# A minibinder against the helical face of YgiN

An arginine, with a lysine one helical turn away, puts a patch of positive charge on the target, the quinol monooxygenase YgiN from the Telluria group. A 77-residue minibinder meets this helical face with three strands and a terminal loop.

Target sequence: MLAESTAVPHLLLRHVVLFAFKNDAPADAVDAVVAGFAKLPDAIPGIVGYETGTNVSPEGLNDGYTHCFMLTFSSAEARDDYLNHPAHVRFVKTLASCLERSLVIDYWAQQRPGPEEEQARILASVS

Starting binder: QRVRFRDDDDERKARRLLRRLRRRFGTDATLVAFFRDYNEDGEEEGVFVFRLDDGSWVYAPSSDDDDDDYYEFHTLF

Folding the sequences together gives this model.
Amino acid sequence: MLAESTAVPHLLLRHVVLFAFKNDAPADAVDAVVAGFAKLPDAIPGIVGYETGTNVSPEGLNDGYTHCFMLTFSSAEARDDYLNHPAHVRFVKTLASCLERSLVIDYWAQQRPGPEEEQARILASVS
Amino acid sequence: QRVRFRDDDDERKARRLLRRLRRRFGTDATLVAFFRDYNEDGEEEGVFVFRLDDGSWVYAPSSDDDDDDYYEFHTLF
């Protein structure tokens, strides 16, 4: 399993977590989750990026998911080390009383070539 | 051997939990970490972290009250 994830080691690994909270979750419990997640980059080596936000899409297609957390790793090993880190497990323990569902997507970040990269490719092809 | 135990009781419980995971989820599982943490009563307890072959990750505390059917595996993400 781990060997498959190292096939593209030069790309960044995105770990995207969506949370849907129970309807009766206290607002202060949800706030504590957000604050607790935000502390993990300082506590856990290997997190090279951290972004979070709440749903502002007007389409009504979020299926009850309101909170998004995106962590960035430089390798699958770093992502796996995060998953089993004591600080992460302690954080997950705090979710039991207020979390309804989670949805997770991991992917290797792909970038579309920019105009300058595309122009360089075109110029190389006429030589 | 990635995981080390200081207590033979914890090692035995880890093996028992691995067997239960395999029965409950119908897939193989690997113990990937063990560490000590504090429970709600402030007492130190072991925490086992497992990876299942379906790619999911779970944890379980070592201090469960009963060996029968009272085992909770908690999803990590």

All structures and changes in binding described here are computed, not measured. Each design is made from, and compared with, the best so far, called the working design. Substitutions are always in the binder.

## The sheet and terminal loop

What does V47L+Y59R+F77L do? Binder V47 grazes target V89 and K93, Y59 rests on both and on V92, and F77 sits among target F19, V92, L95, L99 and S102.

The design scores below the start, which remains the working design. No reliable placement emerges, so contacts cannot explain the loss, though an arginine near target K93 might be repelled.

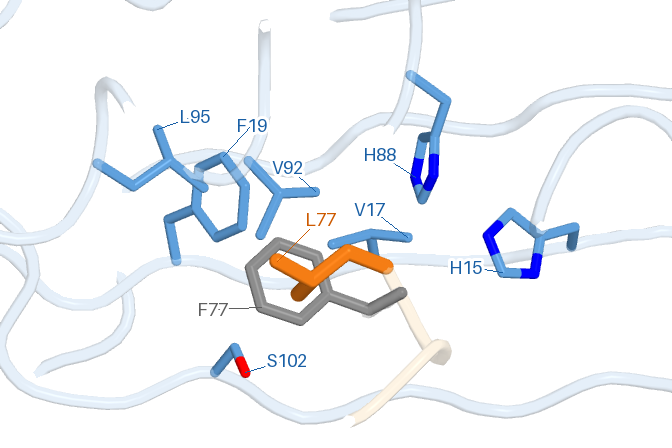
F77L is shown with the old side chain gray, the new one orange, and target residues including F19, H88 and V92 blue. Dashes in these pictures mark polar contacts in a single prediction; the description keeps to bonds found in a majority of the models.

How does A33N fare, given that this first-strand alanine lies against target N84?

The modelled interface improves, and A33N is carried forward. The asparagine hydrogen-bonds to N84, including its backbone, which a methyl group cannot do and which probably explains the gain. Binder V32 also meets N84, while F35 and the backbone of R36 reach target R90.

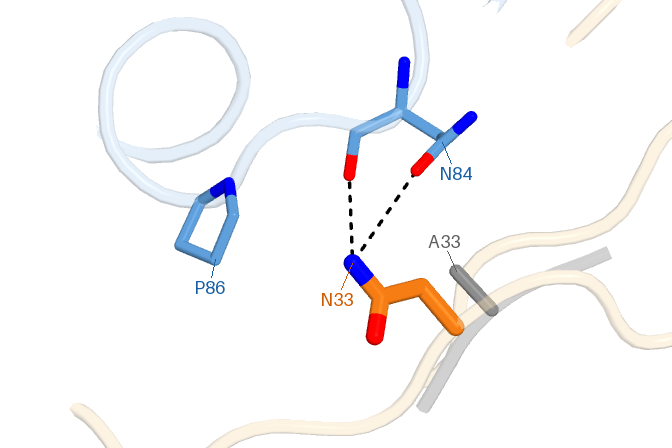
A33N appears beside target N84 and P86.

What follows from W57F, where the third-strand tryptophan covers target D80, L83 and N84?

The substitution is predicted to be beneficial and joins the working design. Phenylalanine touches the same residues, so the contacts leave the gain unexplained; the smaller ring may simply fit more easily.

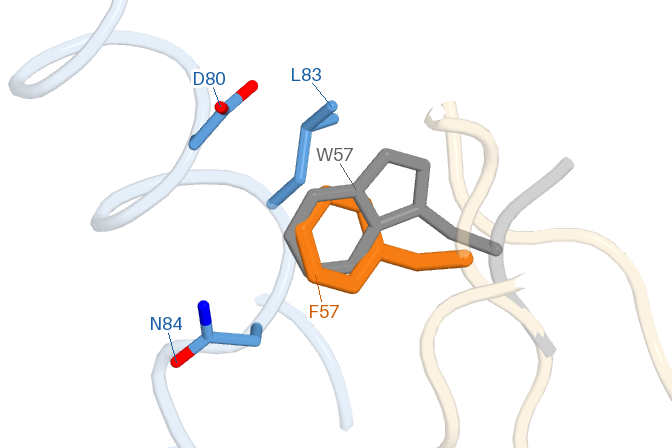
W57F is drawn with target D80, L83 and N84.

What is the effect of F35M+L76K+F77M? Binder F35 lies on target P86, V89 and R90, L76 meets H88, V89 and V92, and F77 occupies the pocket around target F19.

The modelled interface deteriorates sharply, and the design is set aside. Its binding arrangement is uncertain. Removing two rings and bringing a charge against valines could each disrupt hydrophobic packing.

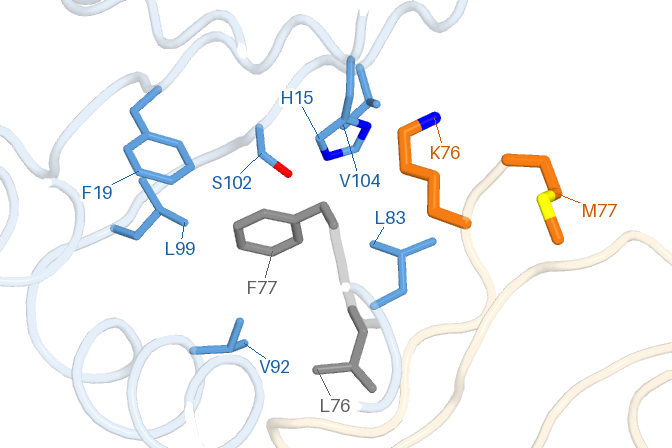
F77M and L76K are overlaid on the earlier design's pose, near target F19, L83 and V92.

Where does Y38E+Y59L+T75Y rank? Binder Y38 and T75 only brush target K93 and V92, respectively, while Y59 spans V89, V92 and K93.

It scores far below the working design and is dropped. E38 has no stable partner, Y75 still only skims V92, L59 loses V92, and binder F77 loses target V104. Reduced coverage at position 59 is a plausible cause, but is not tested alone.

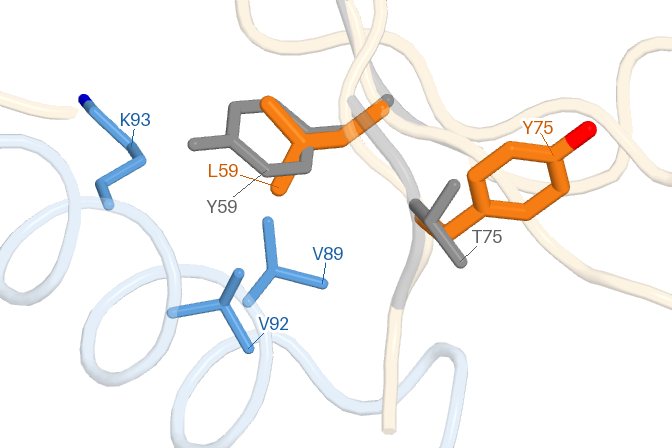
Y59L and T75Y are shown with target V89, V92 and K93.

## The first strand and its neighbours

Does Y38S alone matter, where the tyrosine lightly touches target K93?

It is predicted to be neutral and is not adopted. Serine keeps the same marginal contact, suggesting that the ring contributes little.

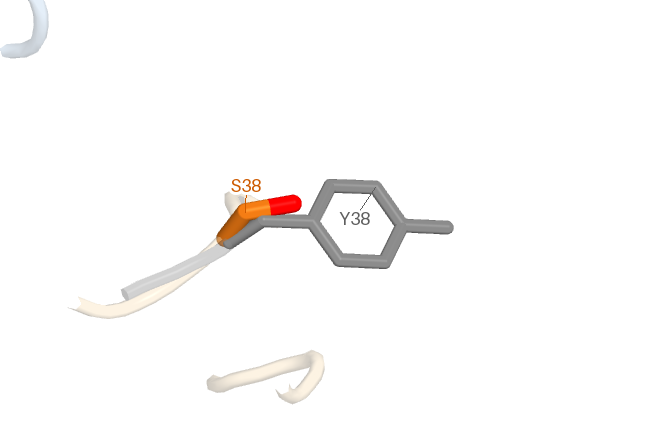
Y38S is shown with no target residue close enough to draw.

What happens with N33D, which replaces the asparagine bonded to the backbone of target N84?

The modelled interface deteriorates, so N33 stays. Aspartate merely grazes target N84 and P86. It has nearly the same shape but lacks the amide's hydrogen-bond donor, as does alanine, so donation is probably what this position needs.

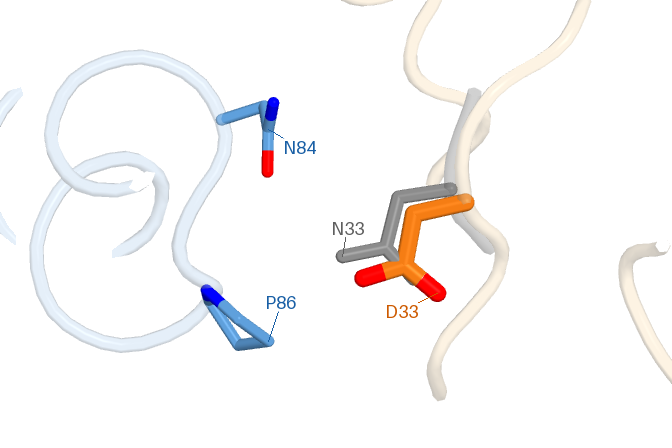
N33D is drawn next to target N84 and P86.

How does D37Y compare, given that the aspartate forms salt bridges with target R90 and K93?

This single substitution is predicted to be strongly deleterious, and D37 is retained. The variant cannot be placed with confidence. A bulky, neutral ring presumably cannot replace a carboxylate between two positive side chains.

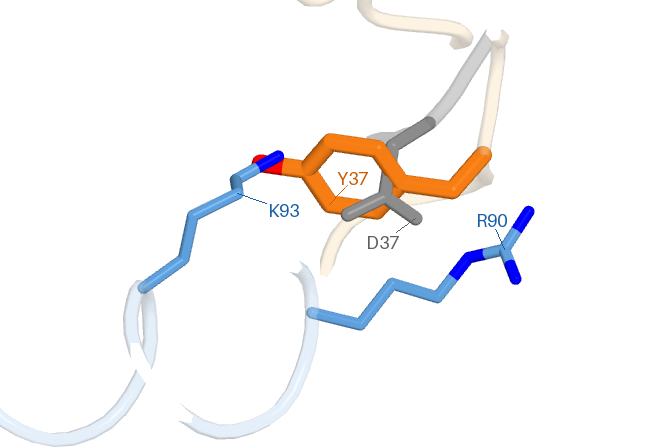
D37Y is superimposed on the earlier design's pose beside target R90 and K93.

What comes of D37W+F57H+F77A? The original residues engage, in turn, the target's R90 and K93, its patch of D80, L83 and N84, and its F19 pocket.

The design scores far below the working design, which stands. No dependable complex is predicted. Losing the aspartate may suffice, judging by D37Y, although the other substitutions could add to the cost.

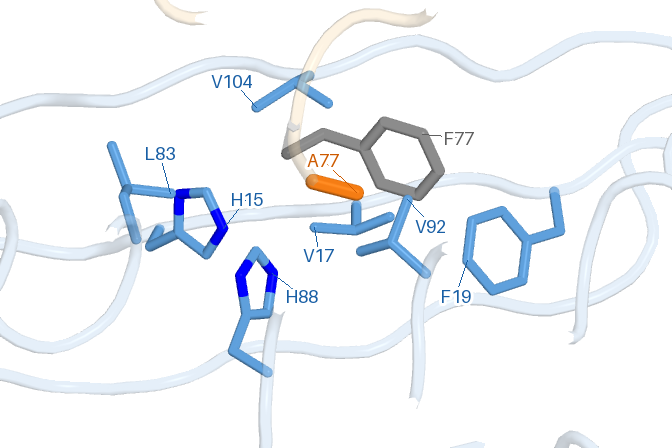
F77A appears among target residues including F19, H88 and V92.

And R36E+D37Q+F77P? Binder R36 bonds through its backbone to target R90, D37 pairs with R90 and K93, and F77 fills the pocket.

Here the modelled interface deteriorates greatly, and nothing is kept. E36 has no lasting contact, Q37 touches R90 without salt bridges, and binder F35 loses R90. P77 retains target V92 and a backbone hydrogen bond to H88. Lost charge pairing is a likely contributor, though the effects are not separated.

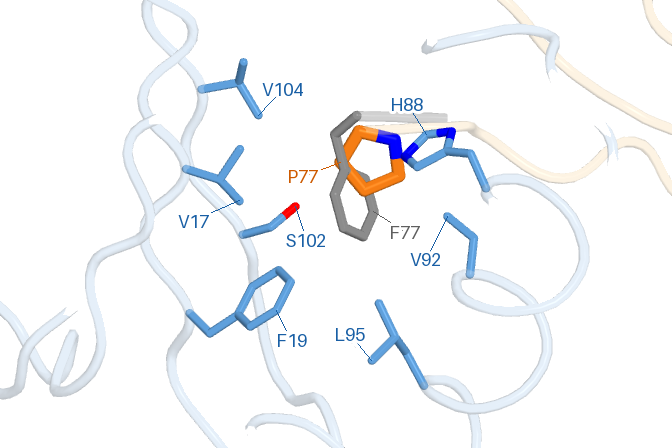
F77P is shown with target residues including F19, H88 and V92.

## The second strand and the pocket

What does R51I change, when this second-strand arginine only just reaches target D80?

The variant scores below the working design, so R51 remains. Isoleucine finds no consistent target contact. The arginine may offer a longer-range attraction to D80 despite touching it so little.

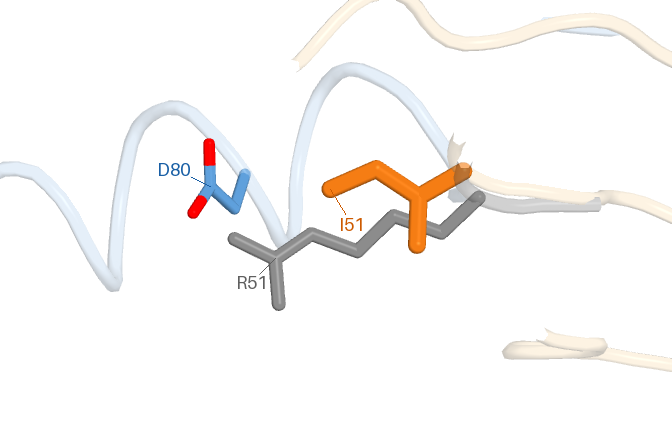
R51I is drawn with target D80.

How does F77L fare alone? The ring contacts target F19, V92, L95, L99, S102 and V104, and the residue makes a backbone hydrogen bond to H88.

The two designs score about level, and F77 stays. Leucine keeps only F19 and the H88 bond, so extensive pocket filling appears dispensable. This hints that V47L or Y59R caused the earlier loss, although the background differs.

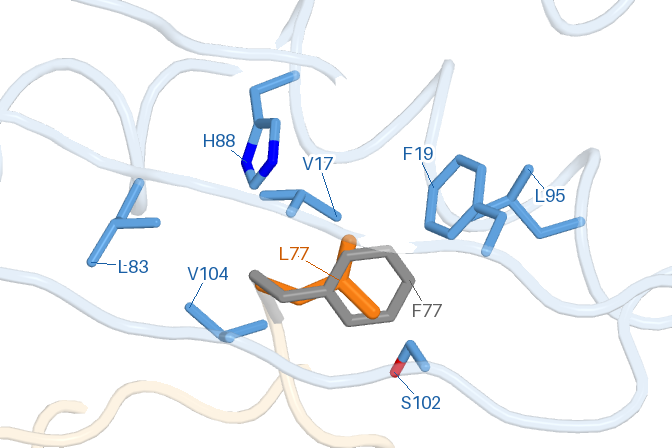
F77L appears with target residues including F19, H88 and V104.

What results from R51L+L76P+F77W? Binder R51 skims target D80, L76 leans on H88, V89 and V92, and F77 sits in the pocket.

The combination is predicted to be highly deleterious and is discarded. Its position on the target is unresolved. Proline could distort the loop, tryptophan could crowd the pocket, and leucine removes the charge at position 51.

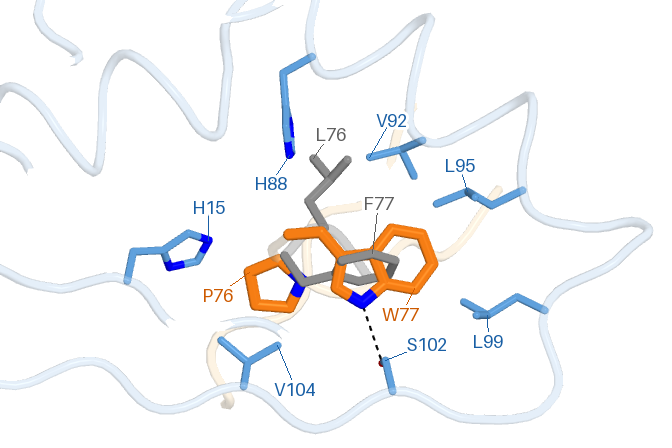
F77W and L76P are shown near target H88, V92 and L95.

## The first strand with the terminal residue

Where does R20I+R36Y+F77P land? Binder R20, in a helix, has no regular target contact, R36 makes a backbone hydrogen bond to target R90, and F77 occupies the pocket.

It scores above the working design, and all three substitutions are carried forward. I20 likewise has no regular contact, Y36 keeps the R90 bond, and P77 keeps target V92 and the H88 bond. These contacts do not explain the gain. Removing two arginines might reduce repulsion from the target's positive patch, but no single substitution can be credited. Unlike the earlier F77P design, this one preserves D37.

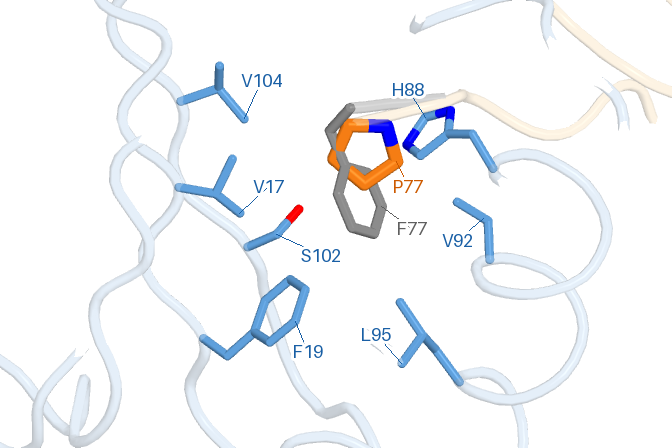
F77P is drawn among target residues including H88, V92 and L95.

What does F35R+D37I+P77F do? Binder F35 covers target P86, V89 and R90, D37 bridges R90 and K93, and P77 meets H88 and V92.

The modelled interface deteriorates severely, leaving the working design unchanged. No trustworthy arrangement is found. Adding a positive charge and removing a negative one beside R90 probably spoils the electrostatic match.

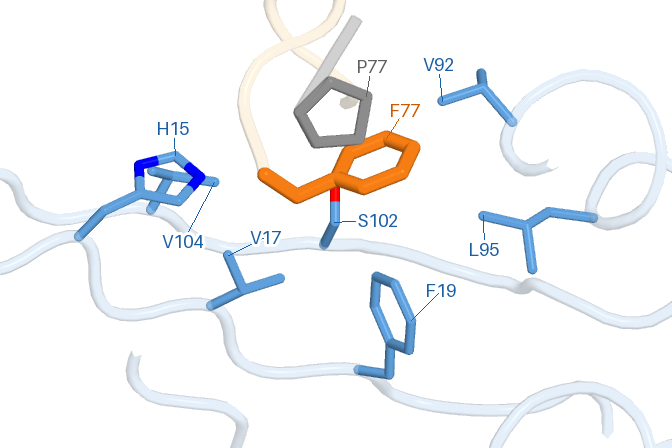
P77F is shown near target F19, V92 and V104.

How does N33A+F35R+P77F compare? Binder N33 bonds to the backbone of target N84, F35 lies across P86, V89 and R90, and P77 contacts H88 and V92.

It scores far below the working design and is not kept. F77 refills the pocket, binder Y59 regains target V92, and R35 hydrogen-bonds to N84. However, A33 hardly reaches N84, and binder V32 loses that contact, Y36 its R90 bond, and D37 its K93 salt bridge. Pocket contacts apparently cannot compensate for a loosened first strand.

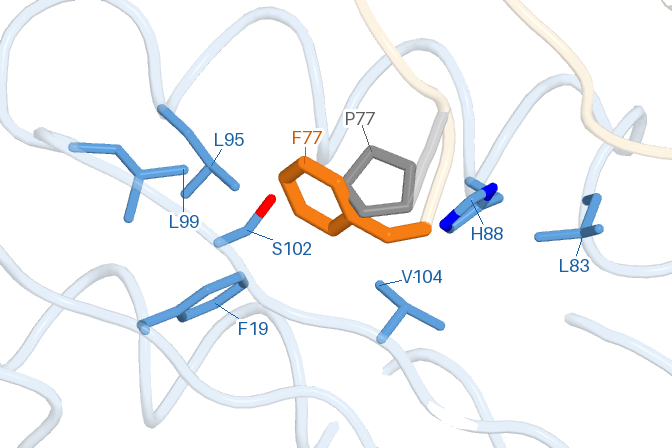
P77F appears with target residues including F19, H88 and L99.

## The whole interface

The best design overall carries R20I+A33N+R36Y+W57F+F77P. It scores far above the start, and its interface is predicted with confidence.

Final binder: QRVRFRDDDDERKARRLLRILRRRFGTDATLVNFFYDYNEDGEEEGVFVFRLDDGSFVYAPSSDDDDDDYYEFHTLP

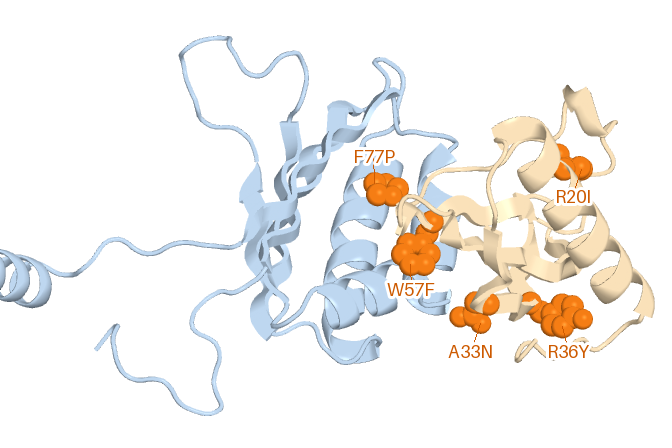
The final complex has the target in pale blue and the binder in pale orange, with side chains that differ from the start as orange spheres.

The predictions favor a binder anchored by its first strand: a carboxylate at position 37 between target R90 and K93, and a hydrogen-bond donor at 33 for the backbone of target N84. They prefer phenylalanine to tryptophan at 57, and arginine to isoleucine at 51, near target D80.

They also appear to favor aromatic or hydrophobic side chains at binder 35, 59 and 76 around target V89, although that evidence comes only from combined substitutions. Position 38 tolerates serine, and 77 can be phenylalanine, leucine or, in a suitable background, proline, each keeping the backbone bond to target H88. The changes to avoid are removing the charge at 37, losing the donor at 33 and, more tentatively, placing positive side chains at 35, 59 or 76.